# Reshaping a minibinder against ArtM

The target is ArtM, an arginine transport ATP-binding protein from Mycobacteriales: MTAALIGRGLTARFGGREVFTGVDVSVDAGSVLGIVGRSGSGKTTLLRILAGLAEPTAGSVEQHGVEPRPGTIGLLAQHPRMVVNPRWTLRKIVAEPATIARRNCDVEVSSARVGLDPALLDRFPAEVSDGQLQRACVGRLLVQAPRFVLCDEPIAMLDPVSARAVIGLLQELVDDGAGLVLVSHQRGLVDARCRDVVDLDVR

The starting binder has 79 residues: NELIREFREKMEEFAGRNPDDESRAEFYDLRDRVVEALEPMPEEERKAIINELIGSANDPKVRIGFVGYILFQIIYRVR

Predicted structure:
Amino acid sequence: MTAALIGRGLTARFGGREVFTGVDVSVDAGSVLGIVGRSGSGKTTLLRILAGLAEPTAGSVEQHGVEPRPGTIGLLAQHPRMVVNPRWTLRKIVAEPATIARRNCDVEVSSARVGLDPALLDRFPAEVSDGQLQRACVGRLLVQAPRFVLCDEPIAMLDPVSARAVIGLLQELVDDGAGLVLVSHQRGLVDARCRDVVDLDVR
Amino acid sequence: NELIREFREKMEEFAGRNPDDESRAEFYDLRDRVVEALEPMPEEERKAIINELIGSANDPKVRIGFVGYILFQIIYRVR
Repeated sequence: MTAALIGRGLTARFGGREVFTGVDVSVDAGSVLGIVGRSGSGKTTLLRILAGLAEPTAGSVEQHGVEPRPGTIGLLAQHPRMVVNPRWTLRKIVAEPATIARRNCDVEVSSARVGLDPALLDRFPAEVSDGQLQRACVGRLLVQAPRFVLCDEPIAMLDPVSARAVIGLLQELVDDGAGLVLVSHQRGLVDARCRDVVDLDVR
Repeated sequence: NELIREFREKMEEFAGRNPDDESRAEFYDLRDRVVEALEPMPEEERKAIINELIGSANDPKVRIGFVGYILFQIIYRVR
């Protein structure tokens, strides 16, 4: 069975206001689903529902073909500084999923794969750029090895060179078999990288 | 339950805000303590606490940005 993350008939309300109604999403392992829409259209709310961080008002979310384990879903944030402990070195940040699982990992291999200079592994988040920190967050995802990755505007805070690098790394995760949900306002990126697209502006 | 209450209060404190590095680090330390407390619990009790925290995150006062990602990290660790 091919692994898939599926949302059927998803409806979300907040404070009596309907954010979206009847949204269907599906992402297979090894593919990319794009989610687009203007600010306030519910892109992040949809991601939260897919992540289990919010209950939809109607509809359901299922994972098919996935053996139960902690960490089958990964999340890549828009603001990498907000999703790391600022008192931790990049080494500890990247290794965190292995530490949680009480398994060894070779952080140098994972960091090299995402293009982090090994000299940065002993630095703290305040001592590196947003692009370098986002690479560390992708390195953390490599260590986690999730089946699905939910990306909330993953390049929005990055310069163009760093943005291209992060997108390439996310494509490597997909090539390794992960299903990727990409929320982005950049329609050209979505058109170039996503097999399927859900546009919350036409809902 | 005092630890969970403290965590929930911090979720509300940081809702819609971008706290400084020291405050963020303290919240991450609190997150880690919550995870450590949840890990040895029976599965049903752990799920109930997690569902309560998710319900608190749906509170209109709790902004989803920073706090939402912290809560996701708890769910990822103990689910």

Here is the site. The binder's second helix lies along the target's Met82 to Arg87. Its fourth helix covers a nonpolar patch formed by the target's Ala51, Leu53, Ile73 and Leu75, and reaches Ile100. The loop before that helix passes the target's Phe14 and Arg48.

Every structure and effect we discuss is a model's prediction, plausible but not checked by experiment. All changes are in the binder, and we compare each mutant with the reference, the best design so far.

## Leucine at 57, aspartate at 68

We begin with leucine in place of Ala57 and aspartate in place of Gly68. The predicted effect is positive, and this mutant becomes the reference.

Both sit near the target's Leu53. Leucine grazes it from the loop, where alanine had no lasting contact. On the fourth helix, aspartate supplies a charge that glycine lacked and forms a salt bridge with the target's Arg48. Either change could be responsible.

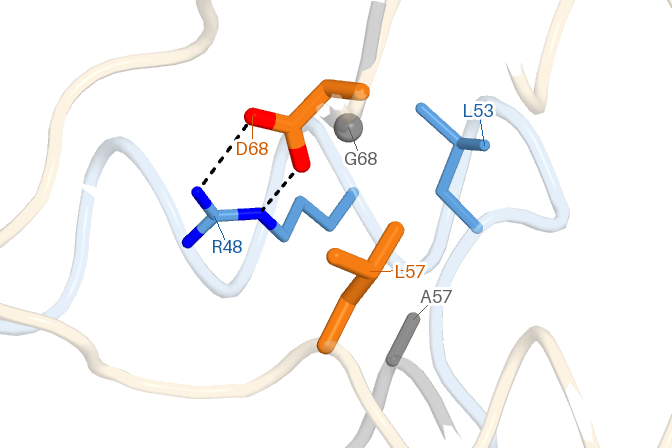
Asp68 and Leu57 with the target's Arg48 and Leu53, showing old side chains in gray, new ones in orange and target residues in blue. In every panel, a dashed line is a polar contact in that particular model; the text counts only contacts that most of the models share.

## Isoleucine at 22, alanine at 57, lysine at 77

Now take isoleucine in place of Glu22, alanine in place of Leu57 and lysine in place of Arg77. The predicted effect is negative, so the reference stays.

Position 22 still only brushes the target's Arg87, and lysine rests on the target's Ile100 as arginine did. Alanine gives up leucine's light touch on the target's Leu53 and Ala54, a possible but unproven cause.

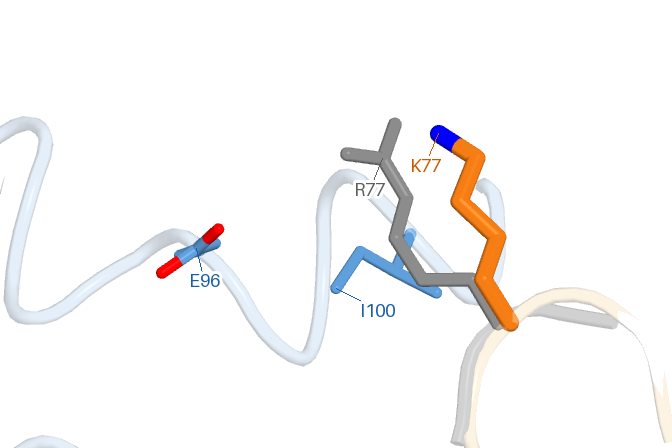
Lysine in place of Arg77, with the target's Glu96 and Ile100.

## Phenylalanine at 28, tryptophan at 76

With phenylalanine in place of Tyr28 and tryptophan in place of Tyr76, the predicted effect is neutral. We keep neither.

Lacking a hydroxyl, phenylalanine loses the hydrogen bonds to the target's backbone at Val83 and Val84, but still lies against Val84 and Asn85. Tryptophan covers much the same surface as tyrosine, around the target's Pro70 and Pro97, though it leaves Ile100. The hydroxyl at 28 appears dispensable.

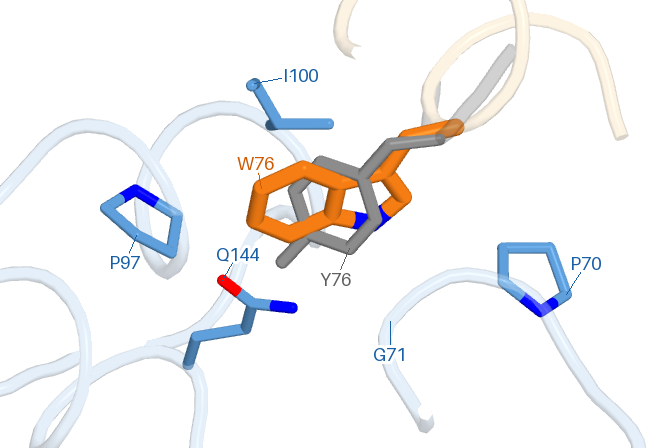
Tryptophan in place of Tyr76, with the target's Pro70, Gly71, Pro97, Ile100 and Gln144.

## Methionine at 28, leucine at 60, tyrosine at 79

Methionine in place of Tyr28, leucine in place of Pro60 and tyrosine in place of Arg79 have a negative predicted effect, and we discard them.

Methionine keeps the packing and loses the hydrogen bonds, as phenylalanine did. Position 79, at the binder's end, hardly meets the target either way. But proline sat against the target's Phe14 and Val19, whereas leucine only skims Phe14 and Arg48. Losing proline's rigid ring may unsettle the loop.

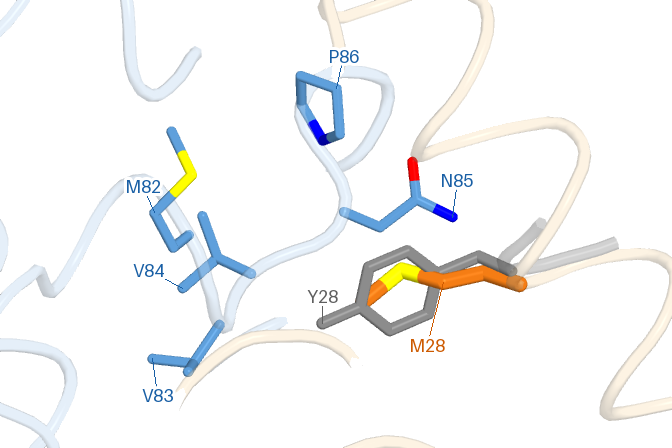
Methionine in place of Tyr28, with the target's Met82 through Pro86.

## Phenylalanine at 21, glutamate at 24

Next come phenylalanine in place of Asp21 and glutamate in place of Arg24. Their predicted effect is negative; the reference stands.

On the second helix, phenylalanine adds contact with the target's Arg87. Glutamate, however, loses arginine's packing on the target's Met82 and its hydrogen bond to the Arg81 backbone. A carboxylate cannot donate that bond, which plausibly contributes to the decline.

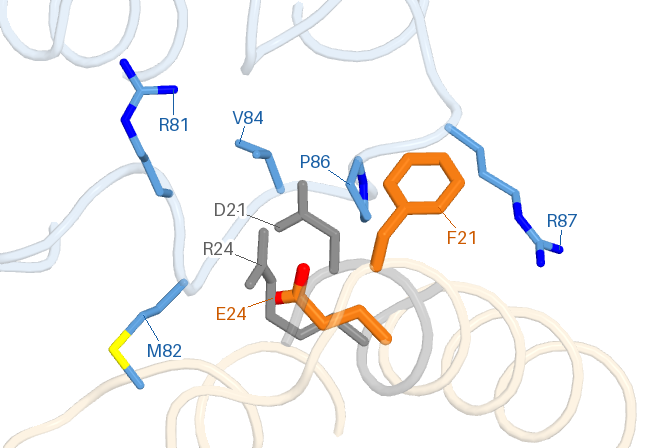
Glu24 and Phe21, with the target's Arg81, Met82, Val84, Pro86 and Arg87.

## Phenylalanine at 28, arginine at 76

For phenylalanine in place of Tyr28 with arginine in place of Tyr76, the predicted effect is negligible, and we move on without them.

Phenylalanine again keeps its packing without the hydrogen bonds. Arginine retains only the target's Gln144 from the broad surface that tyrosine covered. That coverage seems to matter less than its extent suggests.

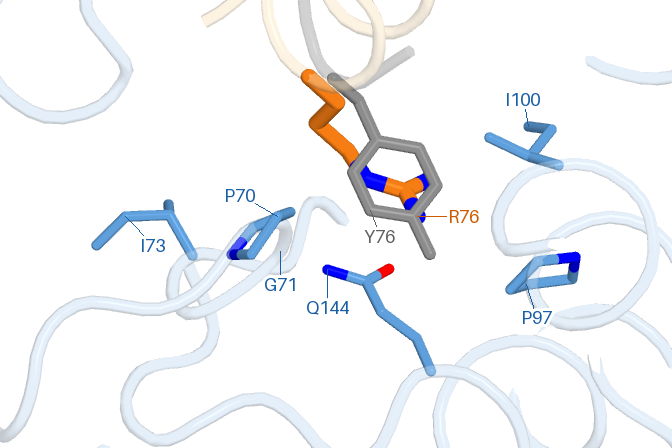
Arginine in place of Tyr76, with the target's Pro70, Gly71, Ile73, Pro97, Ile100 and Gln144.

## Tyrosine at 63

Consider tyrosine in place of Arg63 alone. The predicted effect is neutral, so arginine stays.

From the loop, arginine formed a salt bridge with the target's Asp152 and a hydrogen bond with Gln78. Tyrosine instead packs against and hydrogen-bonds to the target's His79, while neighboring loop contacts rearrange. One set of interactions apparently compensates for the other.

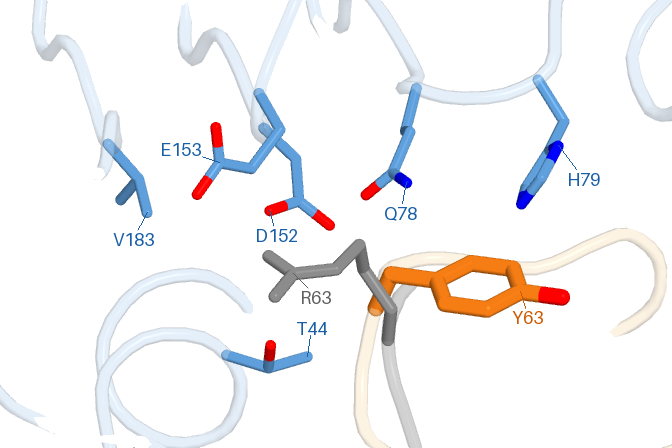
Tyrosine in place of Arg63, with the target's Thr44, Gln78, His79, Asp152, Glu153 and Val183.

## Leucine at 22, tyrosine at 58, alanine at 65

We try leucine in place of Glu22, tyrosine in place of Asn58 and alanine in place of Gly65. The predicted effect is strongly negative, and none is kept.

Leucine reaches the target's Pro86, but tyrosine loses asparagine's faint contact with the target's Phe14 and Ala54. Alanine, like glycine, just brushes the target's Val83. Elsewhere, the binder's Arg63 ends up near the target's like-charged Arg48, and the binder's Asn18 and Asp21 lose their packing. An altered loop may be shifting the whole pose.

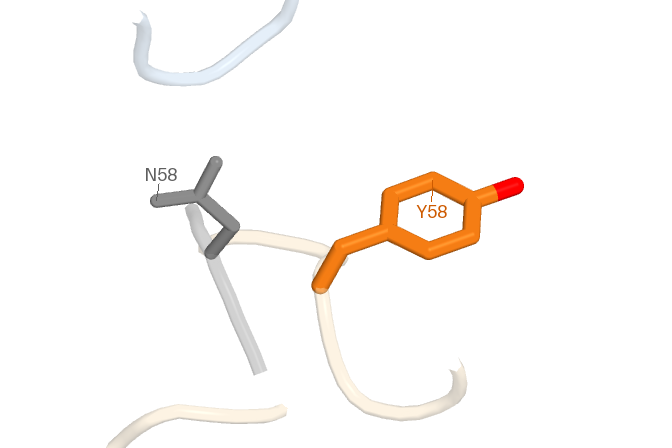
Tyrosine in place of Asn58, with the old binder laid onto the new pose and no target residue close enough to draw.

## Phenylalanine at 28, lysine at 54, tryptophan at 76

Now combine phenylalanine in place of Tyr28, lysine in place of Ile54 and tryptophan in place of Tyr76. The predicted effect is positive, and all three enter the reference.

The aromatic pair behaves much as before, with tryptophan now retaining the target's Ile100. That pair was neutral by itself, so the gain points to lysine, on the third helix. Isoleucine offered only packing, against the target's Leu53 and Ala54. Lysine's carbon chain still meets Leu53, while its amine adds a salt bridge to the target's Glu55 and a hydrogen bond to the Gly52 backbone.

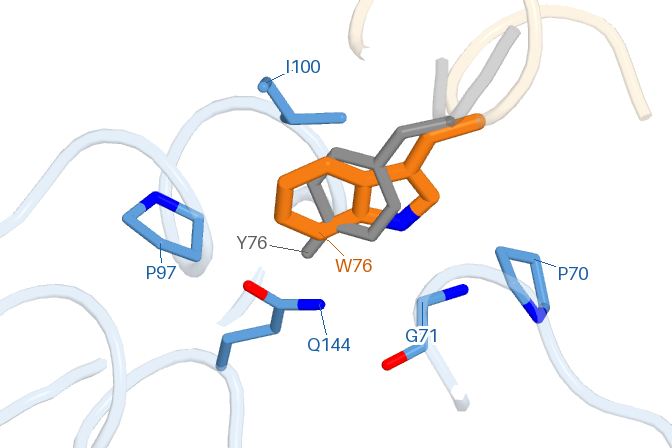
Tryptophan in place of Tyr76, with the target's Pro70, Gly71, Pro97, Ile100 and Gln144.

## Methionine at 71, isoleucine at 76

Methionine in place of Leu71 and isoleucine in place of Trp76 give a neutral predicted effect, leaving the reference unchanged.

Methionine takes over leucine's nonpolar contact with the target's Leu53. The smaller isoleucine keeps only the target's Gly71 from tryptophan's footprint. Again, position 76 looks tolerant.

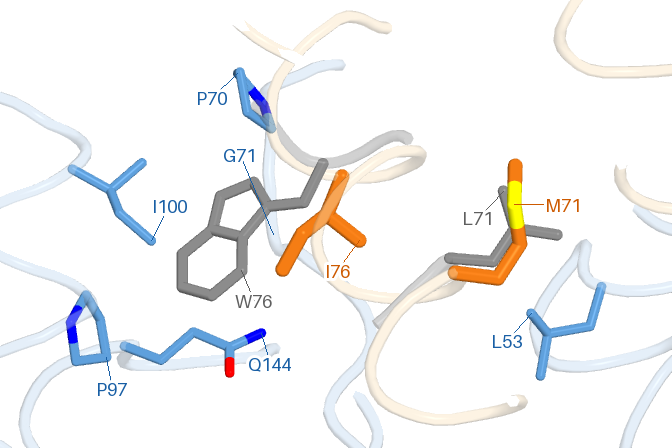
Ile76 and Met71, with the target's Leu53, Pro70, Gly71, Pro97, Ile100 and Gln144.

## Tryptophan at 58, leucine at 65, valine at 77

With tryptophan in place of Asn58, leucine in place of Gly65 and valine in place of Arg77, the predicted effect is negative. We set them aside.

Valine still meets the target's Ile100. Tryptophan only grazes the target's Phe14, where asparagine was packed, and leucine loses glycine's slight contact with the target's Val83. The binder's Ile64 also leaves the target's Leu47 and Arg48. Again, bulk at 58 and 65 may distort the loop, though we cannot separate the changes.

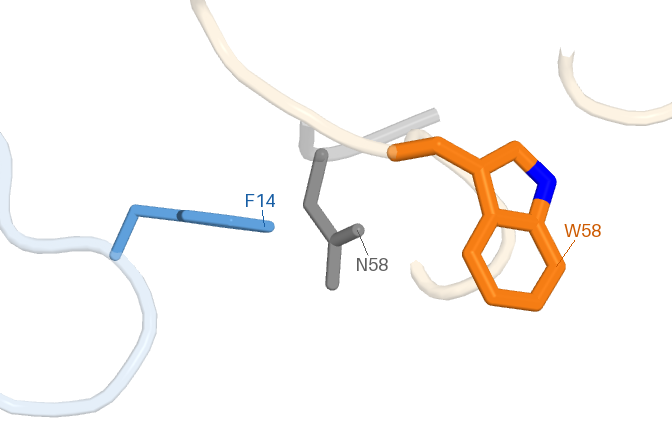
Tryptophan in place of Asn58, with the target's Phe14.

## Lysine at 63, arginine at 69

The predicted effect of lysine in place of Arg63 and arginine in place of Tyr69 is negative, so we keep the reference.

Lysine loses arginine's bonds to the target's Gln78 and Asp152 and sits near the target's Lys43. On the fourth helix, the new arginine gains a salt bridge with the target's Glu96, but puts positive charge beside the target's Arg140, to which tyrosine hydrogen-bonded. Repulsion at either position could outweigh the new bridge.

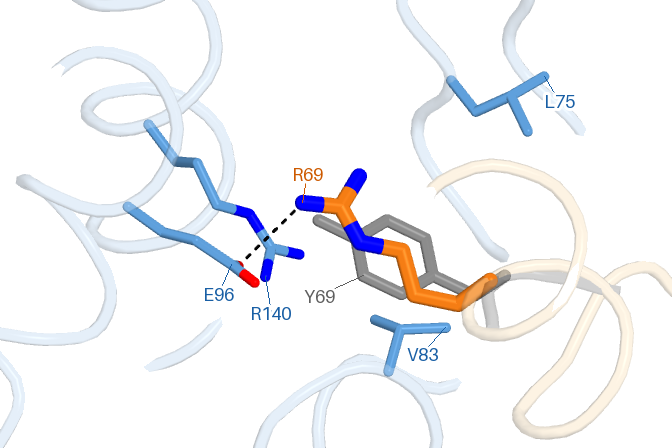
Arginine in place of Tyr69, with the target's Leu75, Val83, Glu96 and Arg140.

## Alanine at 22, lysine at 77

Take alanine in place of Glu22 and lysine in place of Arg77. The predicted effect is negligible, and neither is adopted.

Position 22 remains marginal beside the target's Arg87. Lysine keeps arginine's contact with the target's Ile100 and adds a salt bridge to Glu96, with no evident benefit. This hints that lysine was not the problem in the earlier mutant that also lost Leu57.

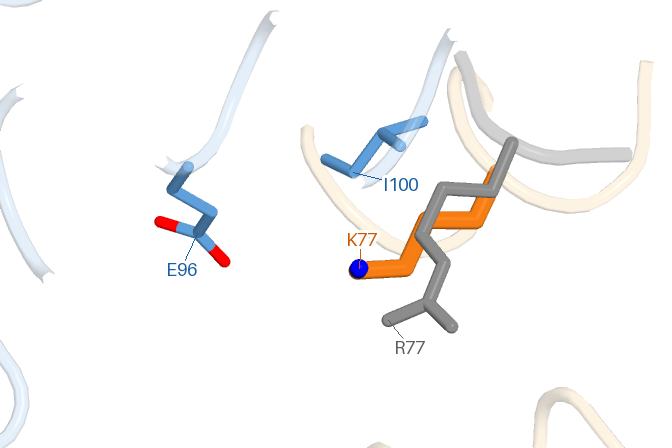
Lysine in place of Arg77, with the target's Glu96 and Ile100.

## Leucine at 66

Leucine in place of Phe66 has a positive predicted effect, and we carry it forward.

Both side chains lie against the target's Met82 from the fourth helix, and the binder's Ile64 actually loses contact with the target's Arg48. The contacts do not explain the gain; perhaps the smaller leucine fits more comfortably.

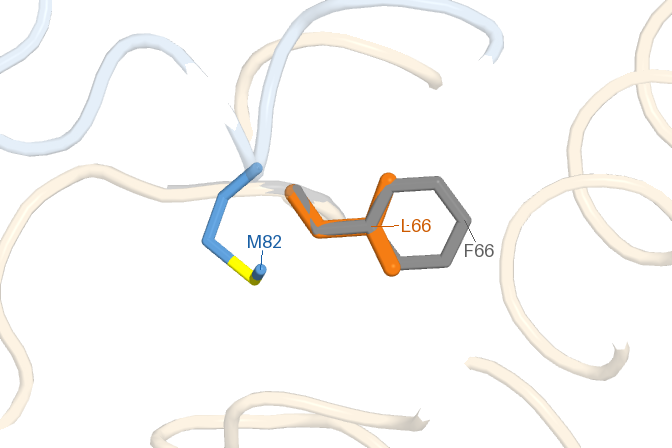
Leucine in place of Phe66, with the target's Met82.

## Histidine at 72

For histidine in place of Phe72, the predicted effect is neutral. Phenylalanine stays.

The smaller, more polar ring keeps the target's Leu53 and Leu75 but loses Ala51 and Ile73. Meanwhile the binder's Trp76 gains a hydrogen bond to the target's Pro70 backbone, possibly offsetting the loss.

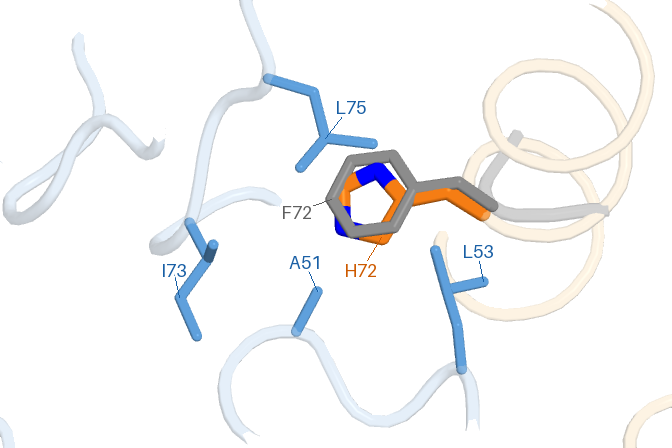
Histidine in place of Phe72, with the target's Ala51, Leu53, Ile73 and Leu75.

## What this target wants

The best design carries Phe28, Lys54, Leu57, Leu66, Asp68 and Trp76. Its predicted improvement over the start is large, and its interface is modelled with confidence.

Its sequence is: NELIREFREKMEEFAGRNPDDESRAEFFDLRDRVVEALEPMPEEERKAIINELKGSLNDPKVRIGLVDYILFQIIWRVR

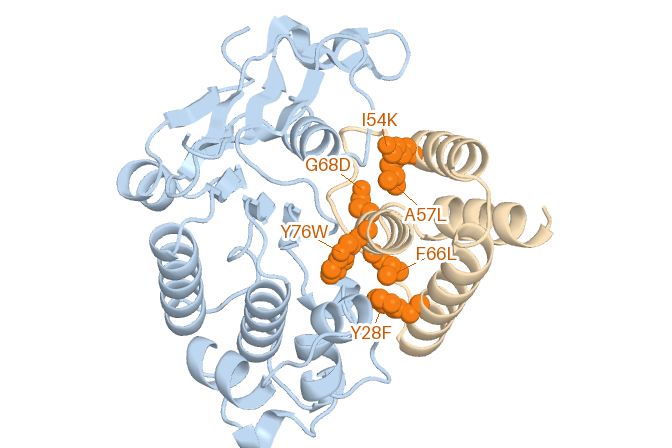
The final complex, with the target pale blue, the binder pale orange and side chains that differ from the start as orange spheres.

The predictions most clearly favor lysine at 54, facing the target's Glu55, and leucine at 66, against its Met82. They also favor, as a pair, leucine at 57 beside the target's Leu53 and aspartate at 68 opposite its Arg48.

Rings at binder positions 28, 72 and 76 provide packing, with latitude: 28 can apparently spare its hydroxyl, 72 accepts histidine, and 76 tolerates nonaromatic side chains. Position 63 takes arginine or tyrosine, each with its own polar partners.

On the less direct evidence of combined changes, the predictions favor keeping the binder's Arg24 for backbone hydrogen bonding, Pro60 against the target's Phe14, and Tyr69 beside the target's Arg140. They argue against enlarging loop positions 58 and 65, and against new positive charge at 69.